Redesigning a nanobody against the glycine cleavage system H protein

The target was the H protein of Aromatoleum aromaticum, a small carrier that shuttles reaction intermediates between the enzymes of the glycine cleavage system. The site lay mostly on its beta strands and neighboring loops, where acidic side chains mix with hydrophobic ones.

Target sequence: MSNVPAELKYTKSHEWIRVEADGSLTIGVTDHAQEALGDVVFLELPEAGRQLAAGEACAVIESVKAASDIYAPVDGEVIASNQDAVDAPESVNADAYAAWLFKLKPANAGDVAALLDAQGYQAEIANA

Starting nanobody: DVQLVESGGGLVQPGGSLRLSCAASGFTFSDYPLGWFRQAPGKEREFIGTITSRVSRAWYAVSEKGRFTISRDNSKNTLYLQMNSLRPEDTAVYYCARKSRGIFGDEFDYWGQGTLVTVSS

Co-folded model of the target and the binder:
């Protein structure tokens, strides 16, 4: 069973979200997603300042087995992307929850309440 | 209504090229990854490759080894398959399909009716 930290929020598209103390969001792909992808070889991440709509495809992750979109979990503005992850994409496989990909300032702080908690995500991946 | 309509199939000689098109409607095309499949007579449907929605990054099954190129034009809501160096073994009905957003792996939820490609000397 994939590791699903209890303190994070999740999407059905396999992003994890950490809500930071200042209200910003840190986003990456779950341990389940990196297991399914296999060896990650390429990342392209959104530029800081970009405005995203919830559900908008905003980044790309490629492995030896697949290429996939990464989706914005909520409306917001990109405030940072992780160049260290771009430079060393295999860090996603090593620890998906340490290898954050980008950060958002959400347009509406309450939007995160609609995201899955760990139990909701575990149910999602158990029924897949 | 989600619709995918393939075109561009036909008769071609071995070594020739074709470009297939897949015209999409009924959804926000630029938000979905897409894929191409083919089915030869008497064979199971075979995955050719997929393309992401952003950056248009394509991924291919190993059997096609550089002969086929997937591309998309989001301004025209159209997916393409460029096929070069065609062989008789490429004779099949070719299908485009929409990949479900947010699920890694294998789920394609809408399919076109297909376009026939015949490679014959």

Nothing was tested at the bench, and every structure and binding outcome here is a computed prediction. Residues are numbered sequentially along each chain, not by an antibody scheme.

The starting nanobody made most of its contacts through CDR2, its second binding loop, which lay across the target's Val60, Glu62 and Asp69. CDR3 reached the target's His14 and Tyr71. In each trial, a script made substitutions in the baseline, the best design so far.

Trial 1 evaluated S53Q/R54Y/R57S for its effect on binding, and the prediction was unfavorable. In the baseline, Ser53 hydrogen-bonded to the target's Asp69, while Arg57 lay against target Phe42 and Val60 and formed a salt bridge with Glu62. Serine has neither arginine's reach nor its charge, which may have mattered, but the variant could not be placed reliably on the target.

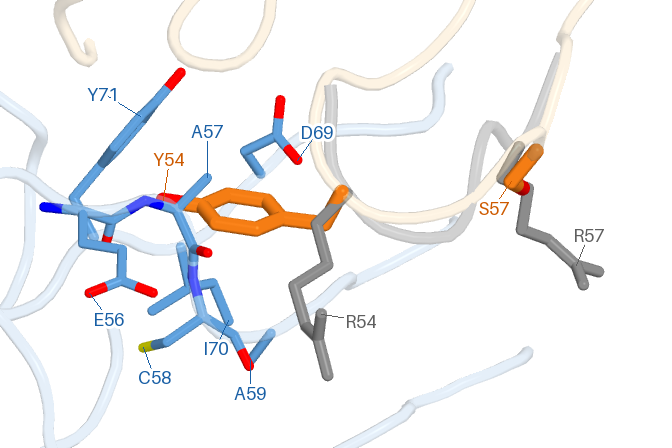
R54Y and R57S are overlaid on the baseline pose near target Ala57 and Asp69, with old side chains gray, new ones orange and target residues blue. Throughout, dashed lines are the polar contacts of just the one model drawn; a bond that most other predictions lack is treated as absent in the text.

With K99R/R101P/F104L in trial 2, the complex was predicted to be about as stable as before. Within CDR3, Arg99 gained a hydrogen bond to the backbone of target Ala67, while Pro101 lost arginine's bond to target Gly55. Leu104 touched the target's His32 and Ala36 as well as His14. Gains and losses may have cancelled, and the baseline stayed.

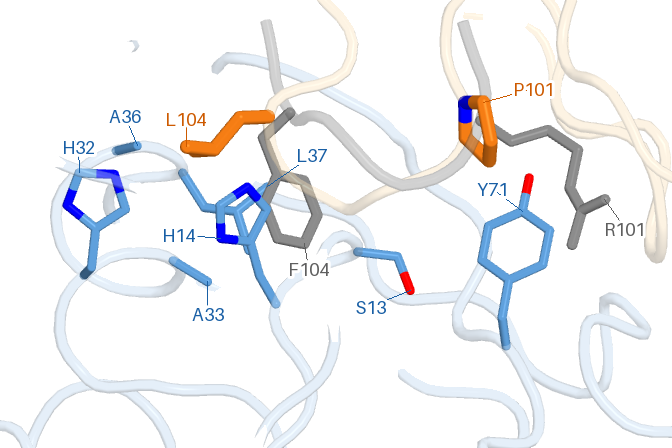
F104L and R101P are shown with target His14, His32, Ala36 and Tyr71.

The predicted binding outcome for V55I/D106E in trial 3 was a wash. Ile55 kept valine's contacts with target Glu44 and Val60 and added Ala59, while neither acid at binder position 106 made steady contact. The pair was not kept.

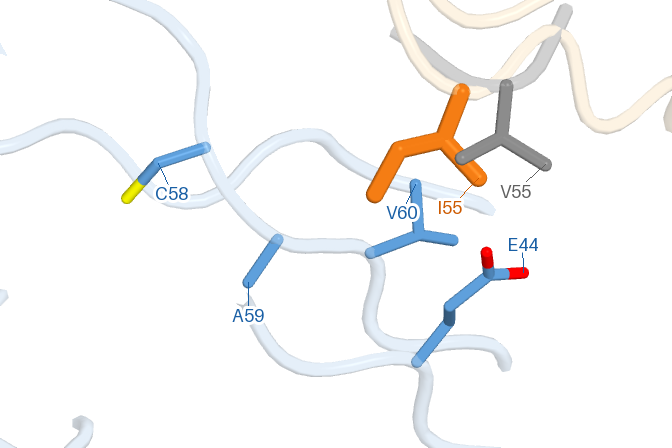
V55I is shown beside target Glu44, Ala59 and Val60.

Trial 4 tested T52N/V55Y/G102Y, and the computed verdict was unfavorable. Thr52 had rested on target Ala67, Ser68 and Asp69, and Gly102 had only grazed the surface. The bulky tyrosines may have crowded the interface, though no dependable pose emerged to show it.

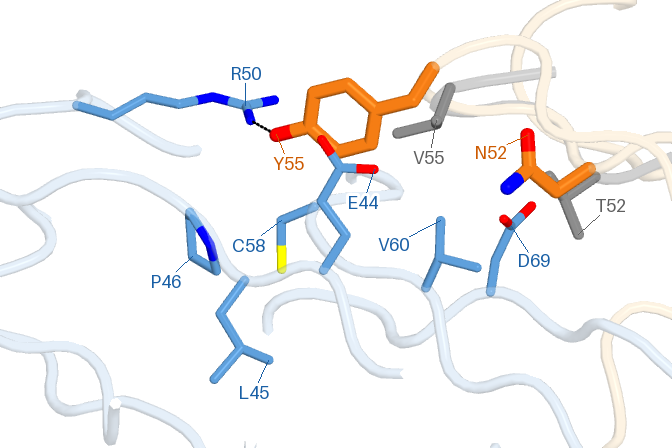
V55Y and T52N are shown with target Glu44, Val60 and Asp69.

Given R54Y/V55I/F104V in trial 5, the complex was expected to be more stable. The binder's Arg54 had sat near the target's Arg50, positive against positive. Tyr54 instead hydrogen-bonded to Arg50 and spread along target Ala57 through Val60, preserving the backbone bond to Asp69. Ile55 kept valine's partners, and Val104 touched the target's helix at Ala33 and Ala36. Relief of repulsion and broader packing were both plausible contributors, and all three substitutions entered the baseline.

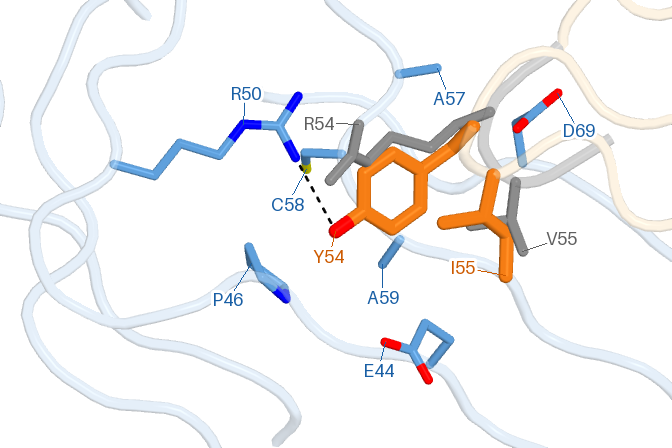
R54Y and V55I are shown with target Glu44, Arg50 and Ala59.

Against this new baseline, L34M/S53G in trial 6 was a large predicted loss. Gly53 kept the backbone hydrogen bond to target Asp69 but lost the one from serine's hydroxyl, and CDR3 lost some packing on target His14 and Ala33. Binder residue 34 made no steady contact in either form, so any effect of methionine was probably indirect.

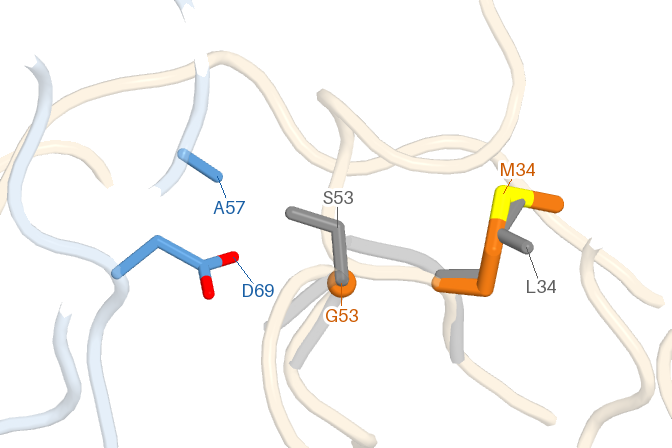
S53G and L34M are shown with target Ala57 and Asp69.

Trial 7 assessed D31N/S53G/Y54R, and the prediction was unfavorable. Asn31 gained hydrogen bonds to target Ala57 and Tyr71, but the binder again lost its Ser53 hydroxyl. Arg54 found a salt bridge with target Glu56, yet gave up much of tyrosine's packing and returned a positive charge to the neighborhood of Arg50.

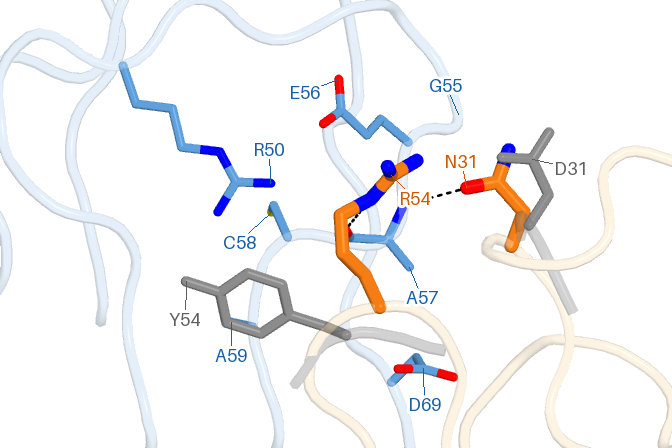
Y54R and D31N are shown with target Arg50, Glu56 and Ala57.

Once the binder acquired D31N/Y32E in trial 8, the modelled complex was more stable. Asp31 had only brushed target Tyr71, whereas Asn31 hydrogen-bonded to the backbone of target Gly55 and Ala57 and lay against Glu56. A neutral amide can donate hydrogen bonds and plausibly suited this acidic loop better. Glu32, like the tyrosine before it, made no steady contact. Both substitutions were carried forward, their effects unseparated.

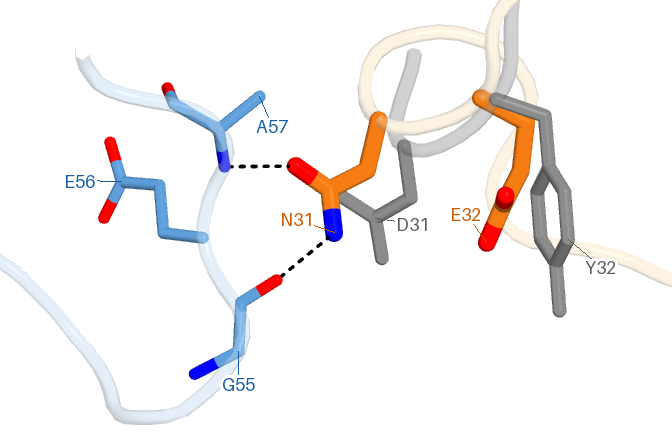
D31N and Y32E are shown with target Gly55, Glu56 and Ala57.

For S53G/Y54R/G105A in trial 9, the computed binding outcome was a loss. Arg54 again paired with target Glu56, but tyrosine's broad packing and backbone bond to target Asp69 disappeared, as did the side-chain bond from Ser53. Ala105 offered little in return, just skimming target Ala66.

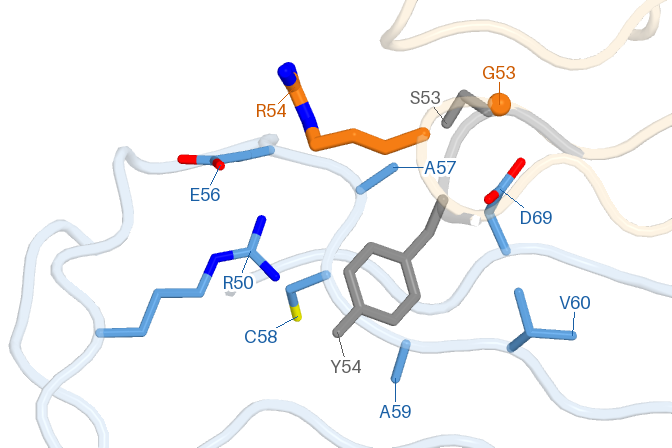
Y54R and S53G are shown with target Arg50, Glu56 and Asp69.

Trial 10 evaluated P33V/S53G/K99R, and the prediction was favorable. Val33 settled against target Asp69, which proline had hardly reached, and Arg99 turned lysine's glancing contact with target Ser68 into a hydrogen bond. Elsewhere, Asn31 gained a backbone bond to target Tyr71, and Val104 reached target Leu37. All three substitutions joined the baseline. S53G had previously appeared only in losing variants, so its cost, if any, was apparently outweighed here.

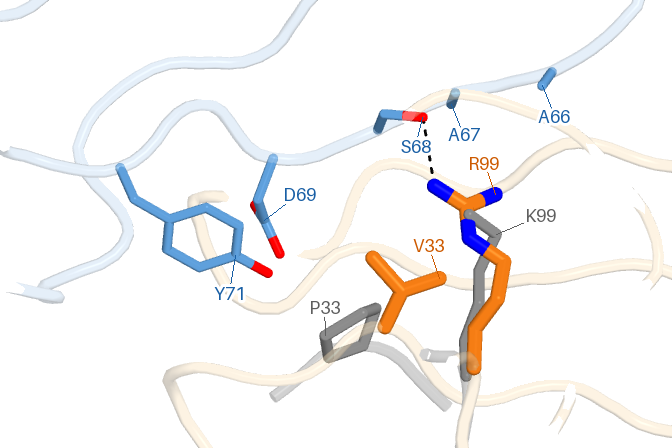
K99R and P33V are shown with target Ser68, Asp69 and Tyr71.

With G53H/Y54W/R101D in trial 11, the complex was predicted to be far less stable. No reliable pose was found. Larger rings may have disrupted the backbone bonds from Gly53 and Tyr54 to target Asp69, and replacing Arg101, which had bonded to target Gly55, added negative charge near an acidic surface.

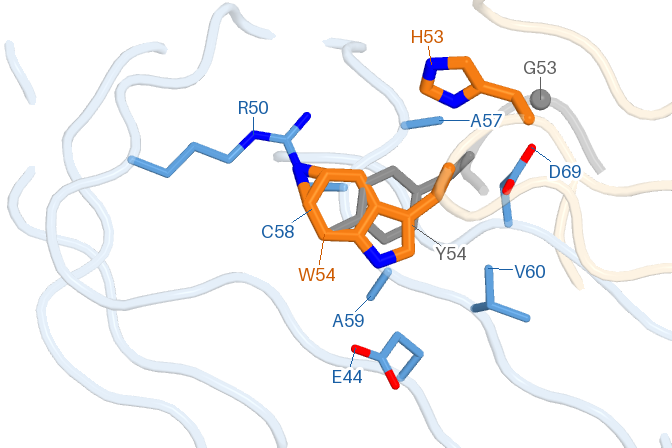
Y54W and G53H are shown with target Arg50, Val60 and Asp69.

Relative to the baseline, G53L/I103L in trial 12 brought a large loss in predicted binding. The nanobody adopted a different pose, with the Leu53 backbone bonding to target Glu62 instead of Asp69. Leu103 retained isoleucine's contacts with target His14, Ala33 and Leu37, making bulk at binder position 53 the likelier cause.

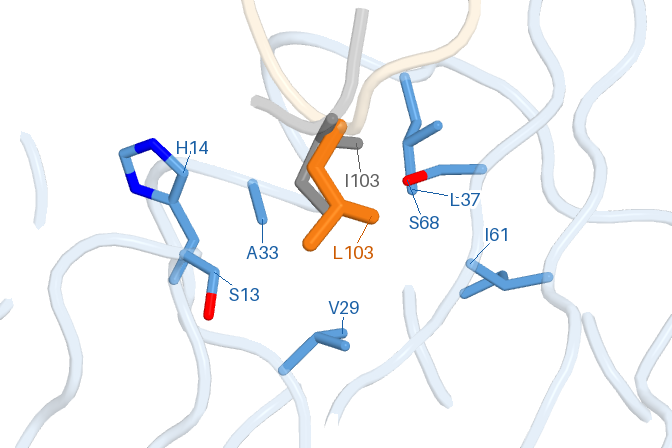
I103L is shown among target His14, Ala33, Leu37 and Ser68.

Trial 13 tested I55Y/R99V, and the computed verdict was strongly unfavorable. Tyr55 still touched target Glu44 but lost Val60, a natural hydrophobic partner for isoleucine. The short, nonpolar Val99 could not replace arginine's hydrogen bond to target Ser68. Either loss could have mattered.

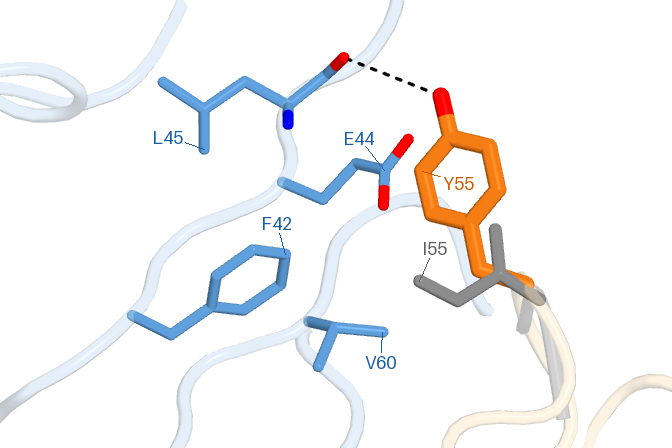
I55Y is shown with target Phe42, Glu44 and Val60.

Given S30A/T52M/R57T in trial 14, the complex was expected to be much less stable. Ser30 had been peripheral, but Thr52 had nestled against target Val60, Ala67 and Ser68, and Arg57 had paired with target Glu62. Crowding by methionine and loss of the salt bridge were reasonable suspects, although the variant's pose was too uncertain to tell.

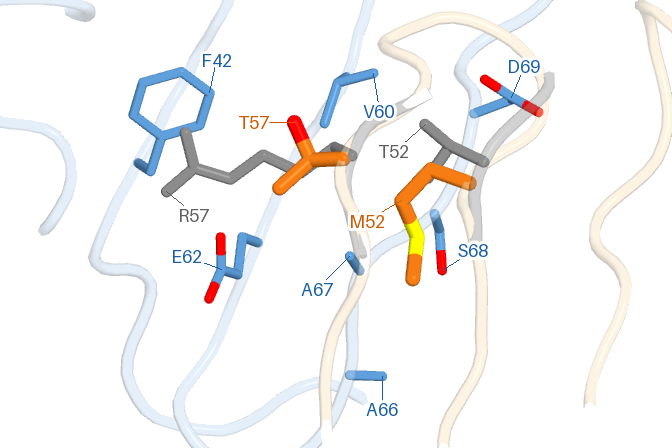
T52M and R57T are overlaid on the baseline pose near target Phe42, Val60, Glu62 and Ala67.

The predicted outcome for N31D/Y54R/G105A in trial 15 was a wash, and the baseline stayed. Asp31 kept most of asparagine's contacts, losing the bond to target Gly55, while Arg54 again traded broad packing for a salt bridge with target Glu56. The contacts did not explain why this variant held level when trials 7 and 9, also carrying Y54R, fell behind.

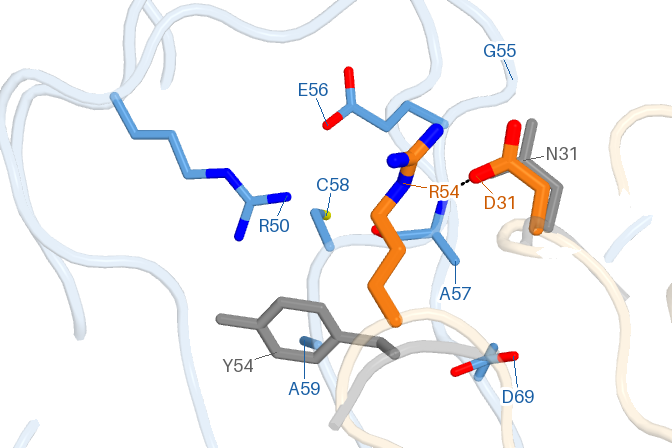
Y54R and N31D are shown with target Arg50, Gly55 and Glu56.

Trial 16 assessed Y54F/W59Q, and the prediction was strongly unfavorable. Phe54 preserved the ring's packing but lacked the hydroxyl that bonded to target Arg50. Trp59 had covered target Glu62, Val64, Lys65 and Ala66, whereas Gln59 packed only against Ala66, though it bonded to the nearby backbone. Since trial 15 had tolerated losing Tyr54, the missing tryptophan surface seemed the likelier cause.

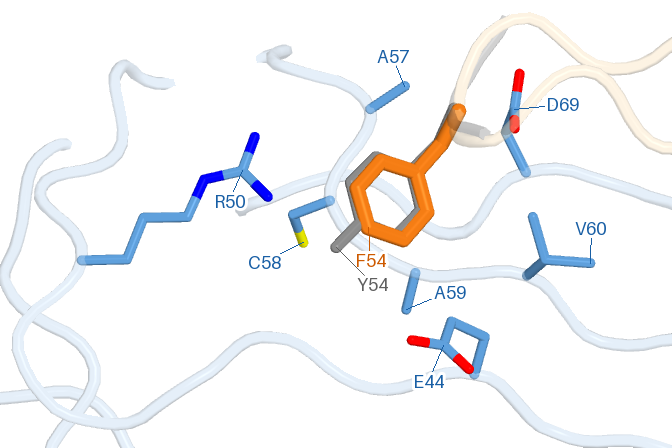
Y54F is shown with target Glu44, Arg50 and Val60.

With N31Y/G53P/Y54E in trial 17, the modelled complex was far less stable. It had no trustworthy pose, leaving only the old contacts to reason from. Tyr31 removed the amide beside target Gly55 and Ala57, Pro53 stiffened a backbone that had bonded to target Asp69, and Glu54 replaced a well-packed ring with an acid.

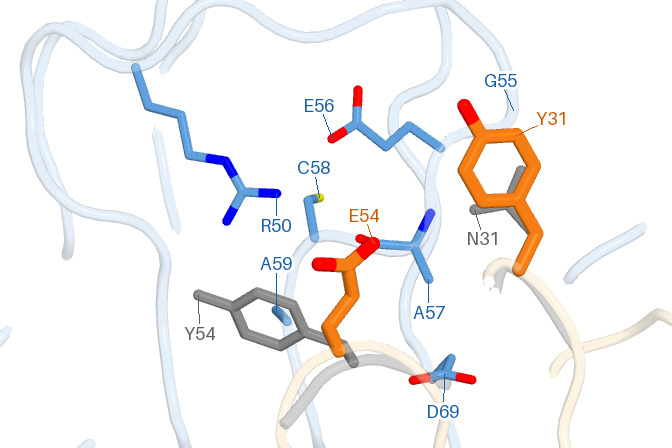
Y54E and N31Y are overlaid on the baseline pose near target Arg50, Glu56 and Asp69.

The best design was therefore the one from trial 10, carrying D31N/Y32E/P33V/S53G/R54Y/V55I/K99R/F104V. Its predicted binding was far better than that of the starting nanobody, and its interface was modelled with confidence.

Final nanobody: DVQLVESGGGLVQPGGSLRLSCAASGFTFSNEVLGWFRQAPGKEREFIGTITGYISRAWYAVSEKGRFTISRDNSKNTLYLQMNSLRPEDTAVYYCARRSRGIVGDEFDYWGQGTLVTVSS

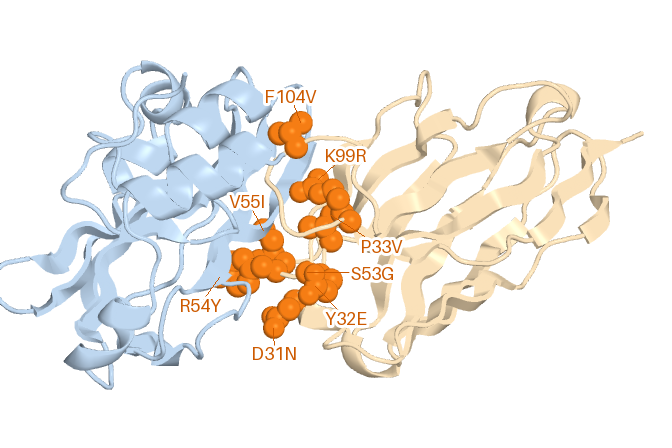
The final complex is shown with the target pale blue, the binder pale orange and the side chains that differ from the start as orange spheres.

The predictions favored a binder whose CDR2 backbone bonded to target Asp69, with compact residues at positions 52 and 53: threonine, then glycine or serine. Tyr54 suited the surface beside target Arg50, although arginine was tolerated in one combination. An aliphatic residue at binder position 55 covered target Val60, Arg57 paired with target Glu62, and Trp59 lay over the loop around target Lys65. Around that core, the favored design had Asn31 bonding to the target backbone, Val33 against target Asp69, Arg99 and Arg101 bonding to target Ser68 and Gly55, and hydrophobic Ile103 and Val104 on the target's helix.

The predictions disfavored variants with bulk at binder positions 52 or 53, proline at 53 or tyrosine at 55, and those that put shorter side chains in place of Arg57, Trp59 or Arg99. Every trial changed several residues together, so each of these preferences is an inference from combinations.